# Side-chain replacements in a minibinder against a cation:proton antiporter regulatory subunit

The target, from Acidimicrobiia, possibly one domain of the full protein: MRKVTETDLPGVGARFDLRTDAGRSVGVVVHQSGRRDLVVYDERDLDRACESVELSEDEGHTLGEILGGSPVLEHLDDAIHRLEDLVISWITIGANSSLAGMTLAESALRTRTGAGVVALVSDAGSIPIPGGTERLEPGDTAVVVGVPPAVMAATRLLTRPG

The starting binder, 70 residues long: SEELRERWKYLEIRALKVLKKASYEDAVEILDKMKEIFRAFQRGDDEEARRLLDELEELLEEVEERIRRR

Predicted starting complex, target first:
């Protein structure tokens, strides 16, 4: 069972500590400036850091996306909770698409359409729940989920010239 | 066939729910199986699609059980 402890650090920010199911402890100090320190605690002395890494605000957001998964999963959870009709479409990315060669983050696909990419599939392999840094390569297949109008809009962007 | 495509639609949604909680290794295995199914449908190979759908369902049951035991 996961345990999270928050500790205020007056004049500095806040520290959040998490005990993992594997029995390790990790922490993040979030400074008022937005900077983060990522801390891994000693296995035998949970008050002792065995490693600490400084992250800029942007790096903290990037790592958060990597660790927490895609916003598309949160959006999918909401849609399932509301019992919305979901459509899944396997879309080959067009060579002339305005999105071709962009990262998922650059494409802003979910924000623009409401549909999310849950996988990128190619002959080389499959990438489940791709993060924002994964690219929309022409000829690859994007597996897209959303309500029908969202998936239709995403299909147009992924297959047609802008 | 229409029956196979309805089964595929159901298993796709089930797989997405599993992908949320699966380990990376399990998620890749599920997606690779789904890719095989998608391609079997593209070729019109219903017999192969049916076999692969059976395999996907077994894989999902195995991964779902691993998730429950955490």
């Amino acid at each position: 069972m996961r345990k999270v402890t928050e500790t205020d650090l007056p004049g500095v920010g806040a520290r959040f500590d998490l005990r993992t199911d594997a029995g390790r402890s990790v922490g993040v100090v979030v400074h008022q400036s937005g900077r983060r320190d990522l801390v891994v605690y000693d296995e035998r002395d949970l008050d002792r850091a065995c490693e600490s890494v400084e992250l800029s605000e942007d790096e903290g957001h990037t790592l958060g996306e990597i660790l927490g998964g895609s916003p598309v999963l949160e959006h999918l959870d909401d849609a399932i909770h509301r019992l919305e009709d979901l459509v899944i479409s396997w879309i080959t990315i067009g060579a002339n698409s305005s999105l071709a060669g962009m990262t998922l983050a650059e494409s802003a696909l979910r924000t623009r359409t409401g549909a999310g990419v849950v996988a990128l599939v190619s002959d080389a392999g499959s990438i489940p729940i791709p993060g924002g840094t994964e690219r929309l390569e022409p000829g690859d297949t994007a597996v897209v989920v959303g309500v029908p109008p969202a998936v239709m809009a995403a299909t147009r962007l992924l297959t047609r010239p802008g | 066939s229409e029956e196979l495509r309805e089964r595929w639609k159901y298993l796709e949604i089930r797989a997405l729910k599993v992908l949320k909680k699966a380990s990376y290794e399990d998620a890749v295995e599920i997606l690779d199986k789904m890719k095989e199914i998608f391609r079997a449908f593209q070729r019109g190979d219903d017999e192969e699609a049916r076999r692969l759908l059976d395999e996907l369902e077994e894989l999902l049951e195995e991964v779902e059980e691993r998730i429950r035991r955490r």

The site combined the target's helical residues L73, L76 and I80 with strand residues, including I88, W90, V118, A119, V121 and S126 through P128. Two binder helices lay against it. All structures and binding outcomes here were computational predictions, and none came from an assay. Each variant was built from, and compared with, the best design so far, called the incumbent.

## Y24→D + R39→Y

In the binder's second helix, Y24 rested on target P128 and R39 formed a salt bridge with target D123. As a result of these replacements, predicted affinity decreased sharply. Neither new residue held a steady target contact. Losing the ring, the charge pair or both could have been responsible, and the starting design remained the incumbent.

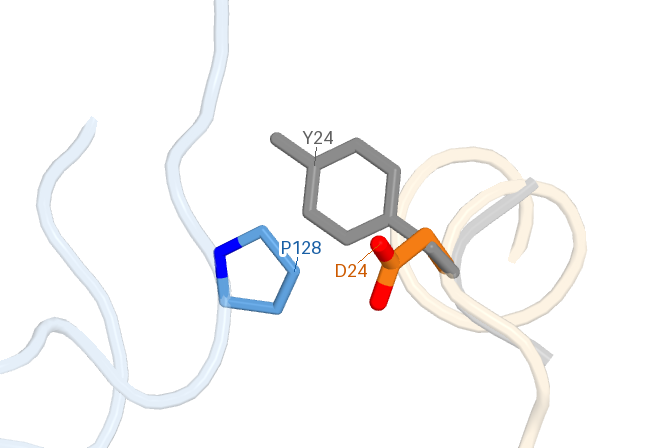
Y24→D beside target P128, with the old side chain gray, the new one orange and target residues blue. These views use one predicted model apiece and draw its polar contacts as dashes; only those that persist from model to model count as bonds in the text.

## Y24→F + F38→L

Y24 lay against target P128, and F38, farther along the same helix, against target W90. The variant's modelled grip was far looser than before, and it was discarded. No reliable binding arrangement emerged, so contacts could not show whether the missing hydroxyl at 24 or the missing ring at 38 mattered.

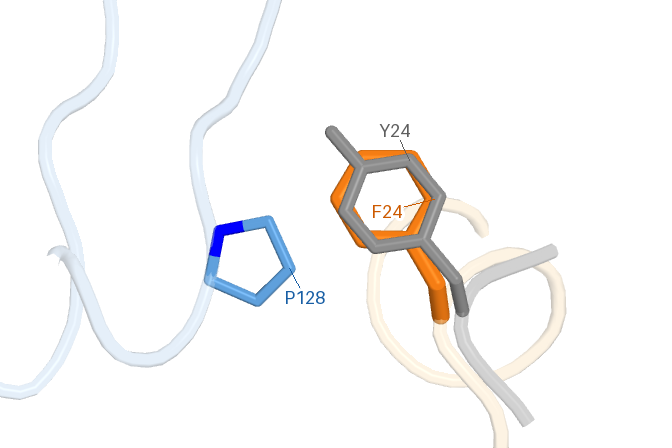
Y24→F near target P128.

## K20→R + F38→Y

K20, in the first helix, touched target L73 and paired with target D77, while F38 met target W90. The variant showed essentially unchanged predicted binding and was not adopted. Both new residues kept those contacts, and binder Y24 also reached target D58. Preserving the positive charge and aromatic ring probably made the pair tolerable.

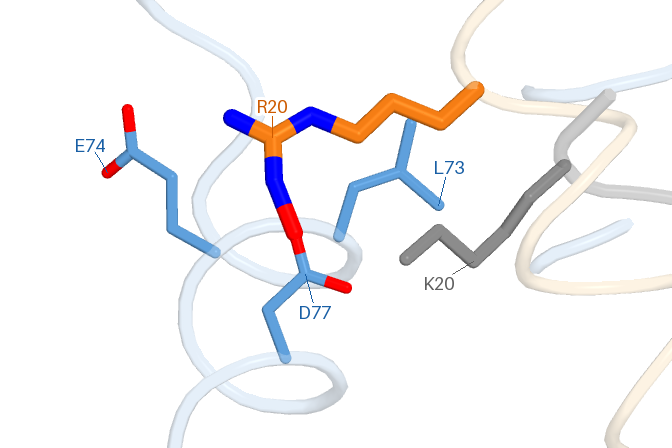
K20→R with target L73, E74 and D77.

## L31→S + R39→K

L31, midway along the second helix, contacted target A119, S126 and P128, and R39 paired with target D123. Computed affinity fell steeply, and the incumbent stood. The variant could not be placed with confidence. Since lysine retained the charge, putting a small polar serine in a largely nonpolar patch was the likelier cause, although it was not tested alone.

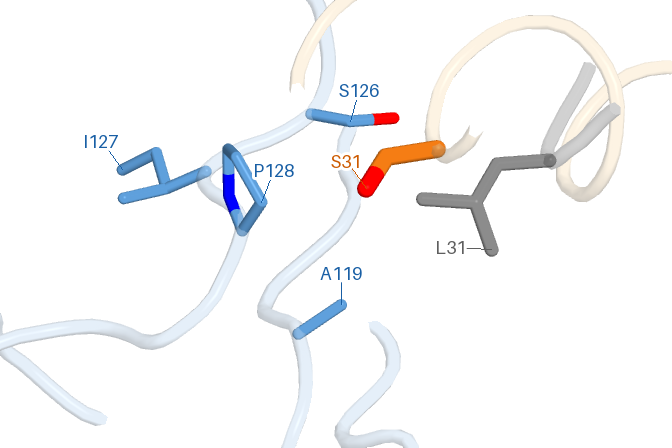
L31→S with target A119, S126, I127 and P128.

## L16→V + L31→V

L16, in the first helix, nestled among target L76, I88, V118 and V145, while L31 covered target A119, S126 and P128. The variant's predicted hold was much looser, and it was dropped. Its position on the target was uncertain. Valine is hydrophobic but shorter than leucine and less favorable in helices, so either replacement might have spoiled the fit.

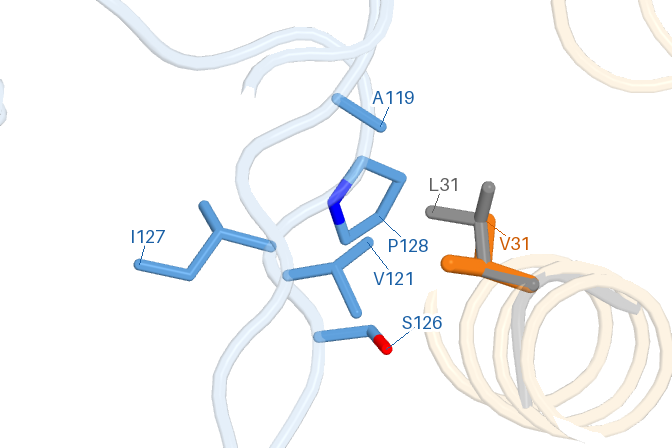
L31→V, overlaid on the earlier design's pose, with target A119, V121 and S126 through P128.

## L19→M

L19, in the first helix, only grazed target I129. The variant showed improved predicted binding and became the incumbent. M19 settled against target P128, and binder L31 gained contacts with target V121 and I127. Methionine's longer, flexible chain probably reached surface that leucine could not, and may have helped seat the second helix.

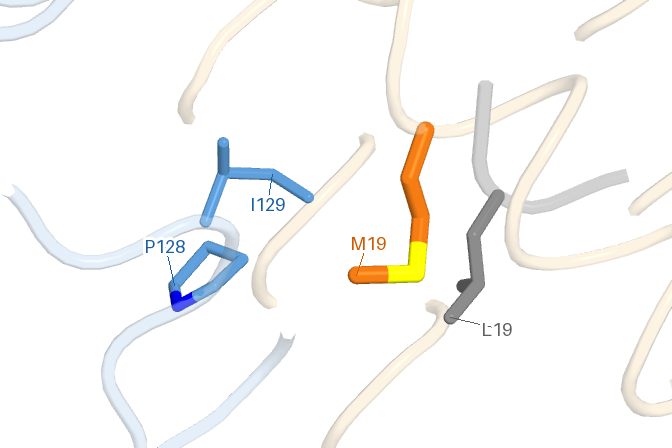
L19→M with target P128 and I129.

## E25→R

E25, in the second helix, had no persistent target contact. After this charge reversal, predicted affinity held about level, and E25 was retained. R25 merely brushed target D58, apparently too peripherally for the opposite charges to help.

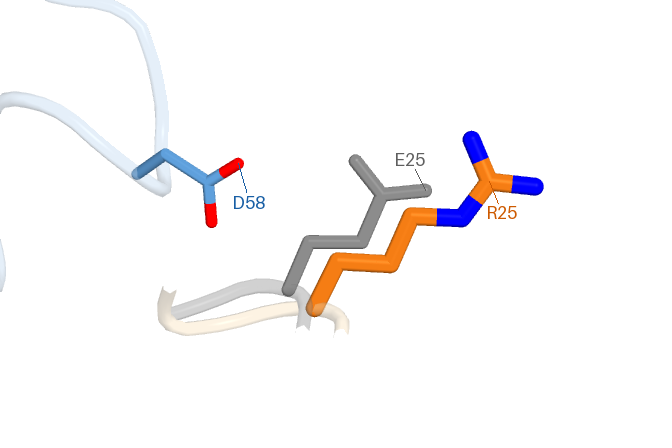
E25→R near target D58.

## A27→G + M34→L

On the second helix, A27 touched target P128 and M34 touched target W90. The variant's computed grip was far looser than the incumbent's, and it was rejected. G27 scarcely reached target P128, whereas L34 still met target W90. Binder M19 gained target I129, but binder L16 lost target L76. Glycine may have removed packing and destabilized the helix, though leucine could have contributed.

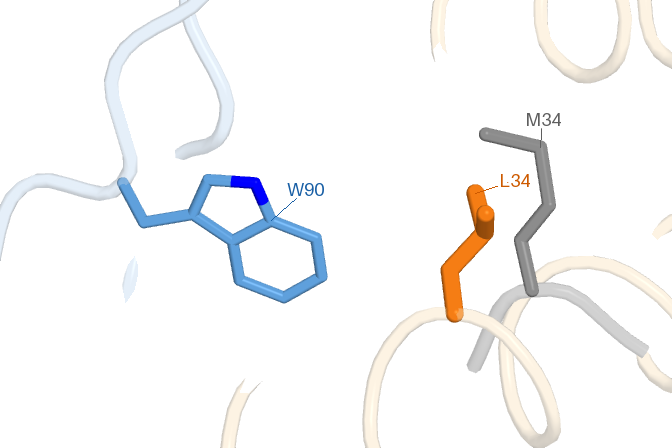
M34→L beside target W90.

## A27→M + V28→L

The neighbors A27 and V28 both bordered target P128. The variant showed reduced predicted binding and was set aside. Both larger residues still touched that proline, and binder Y24 gained a backbone hydrogen bond with target D58. However, binder L31 lost target V121 and I127, and binder D32 lost its hydrogen bond to target S126. The added bulk probably nudged the helix away from the strand.

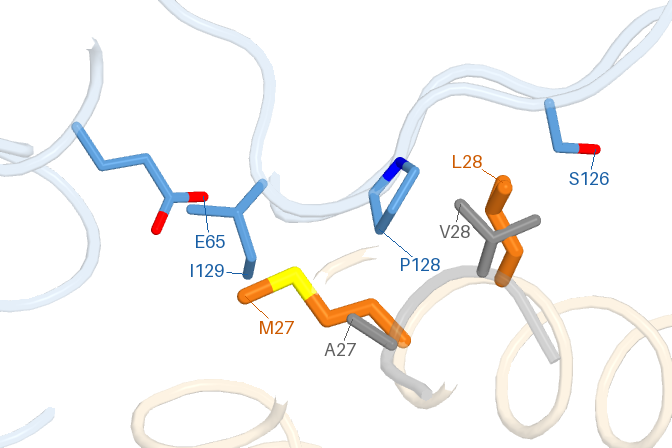
A27→M + V28→L with target E65, S126, P128 and I129.

## K20→D

K20 touched target L73 and formed a salt bridge with target D77. With aspartate in its place, predicted affinity stayed about the same, and the incumbent was kept. D20 retained the contact with target L73 but lost the bridge. That charge pair apparently contributed little, perhaps because water competed for both partners.

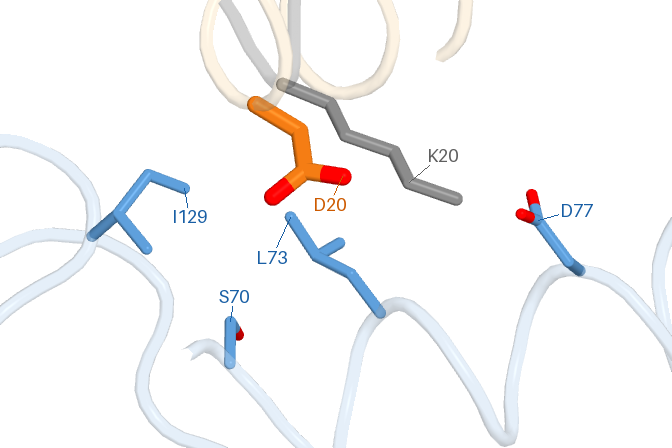
K20→D with target S70, L73, D77 and I129.

## L31→E + F38→L

L31 now spanned target A119, V121 and S126 through P128, and F38 lay on target W90. The variant's expected grip was drastically looser, and it went no further. No dependable complex was obtained. Burying a carboxylate at 31 would likely have been costly, but F38→L had also appeared in an earlier poorly predicted variant, leaving the cause unresolved.

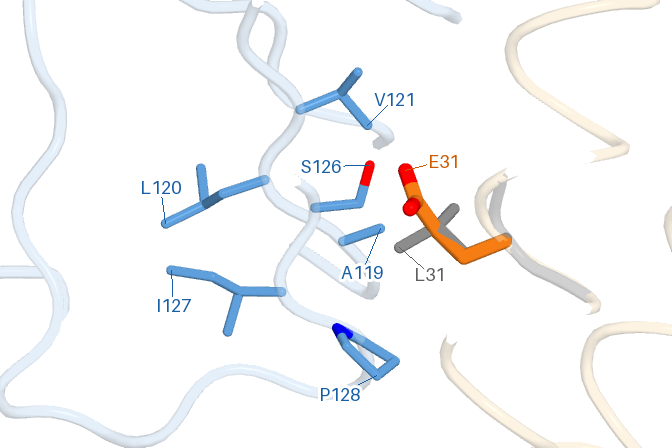
L31→E, overlaid on the earlier design's pose, with target A119 through V121 and S126 through P128.

## I13→F + K20→M

In the first helix, I13 contacted target I88, while K20 touched target L73 and paired with target D77. The variant showed stronger predicted binding and became the incumbent. F13 spread across target L86, V87 and I88, and M20 traded the salt bridge for contact with target L76 as well as L73. Broader hydrophobic coverage plausibly explained the gain, though neither replacement could be credited alone.

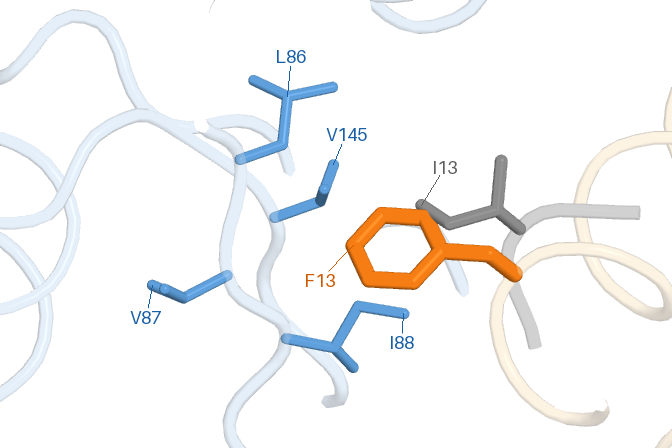
I13→F with target L86, V87, I88 and V145.

## M19→L + Y24→E

M19 and Y24 both leaned on target P128. As a result of the two replacements, predicted affinity decreased, and neither was kept. L19 again only skimmed target I129, and E24 found no lasting partner. Uncovering the proline was the likely cost, consistent with the earlier advantage of methionine at 19.

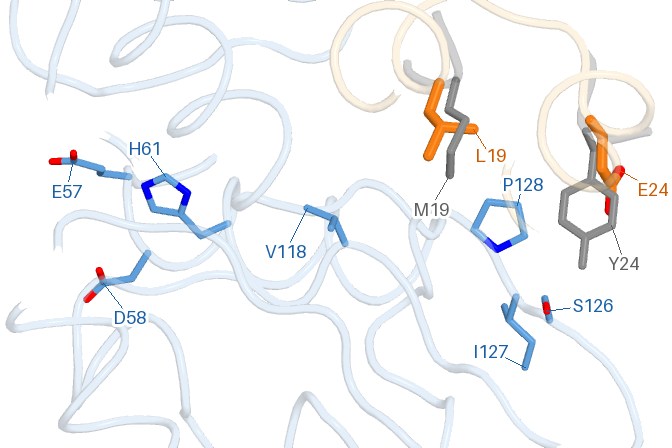
M19→L + Y24→E with nearby target residues, including E57, D58, H61 and P128.

## L16→G + F38→M

L16 contacted target I88 and V118, and F38 contacted target W90. The variant's modelled hold was far looser, so the incumbent stayed. Its placement was too uncertain to assign contacts. Glycine probably left a cavity and weakened the first helix, while losing the ring at 38 may have added to the damage.

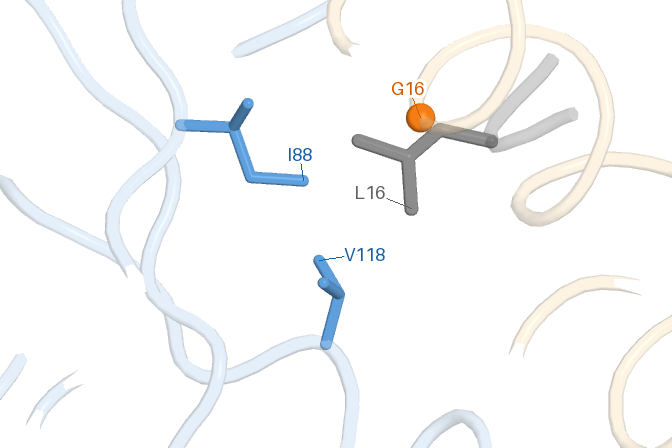
L16→G with target I88 and V118.

## E12→Q + F38→H

E12, in the first helix, touched target I88 and hydrogen-bonded to target W90, which F38 also contacted. The variant showed improved predicted binding and took over as the incumbent. Q12 and H38 kept the same partners, so the contacts did not explain the gain. A neutral amide may have been easier to bury than a carboxylate, but the two effects were not separated.

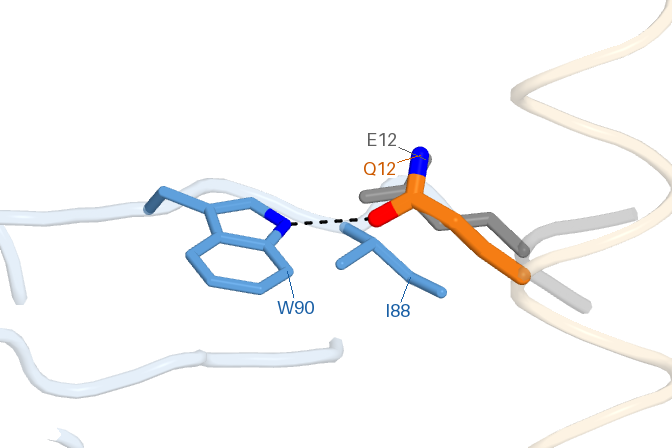
E12→Q with target I88 and W90.

## H38→K

H38 rested against target W90. With this single replacement, predicted affinity decreased, and histidine was retained. K38 still touched the tryptophan, suggesting that a flexible, charged chain suited the indole less well than a flat ring.

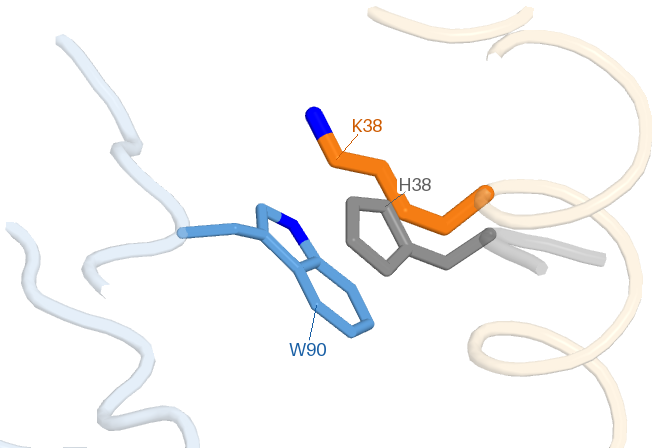
H38→K beside target W90.

## The best design

The best design carried E12→Q + I13→F + L19→M + K20→M + F38→H. Its predicted binding was far better than the starting design's, and its interface was modelled with confidence.

Its sequence: SEELRERWKYLQFRALKVMMKASYEDAVEILDKMKEIHRAFQRGDDEEARRLLDELEELLEEVEERIRRR

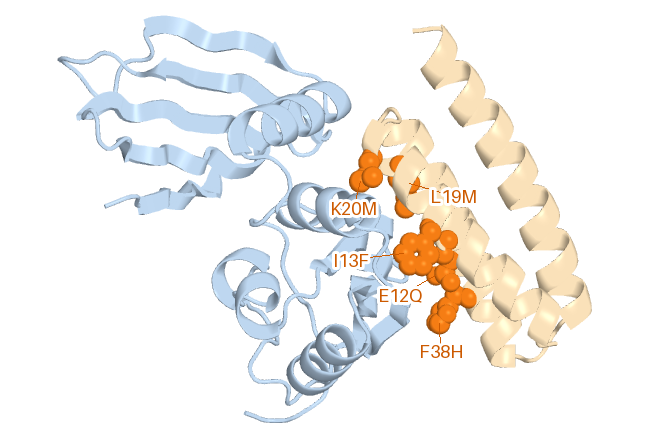
The final complex, with the target pale blue, the binder pale orange and side chains differing from the start as orange spheres.

## What the predictions favored

The predictions favored hydrophobic coverage from both helices. On the first, this meant leucine at 16 against target V118 and, as a pair, phenylalanine at 13 over target L86 through I88 with methionine at 20 by target L73. Methionine beat leucine at 19, although its contact with target P128 did not persist in the final model. On the second helix, L31 spanned the target's strands, while Y24 and the compact A27 and V28 surrounded target P128.

Around target W90, the preferred arrangement combined binder W8, M34, a hydrogen-bonding glutamine at 12 and an aromatic ring at 38. Binder D32, K35 and R39 supplied polar links to target S126, the S122 backbone and D123, though none was tested alone. Reversing the charge at 20 or 25 made little predicted difference.

The changes to avoid were lysine at 38 and, on the weaker evidence of paired replacements, other nonaromatic residues there, smaller or polar residues at 16 and 31, acids at 24, glycine at 27, and added bulk at 27 and 28.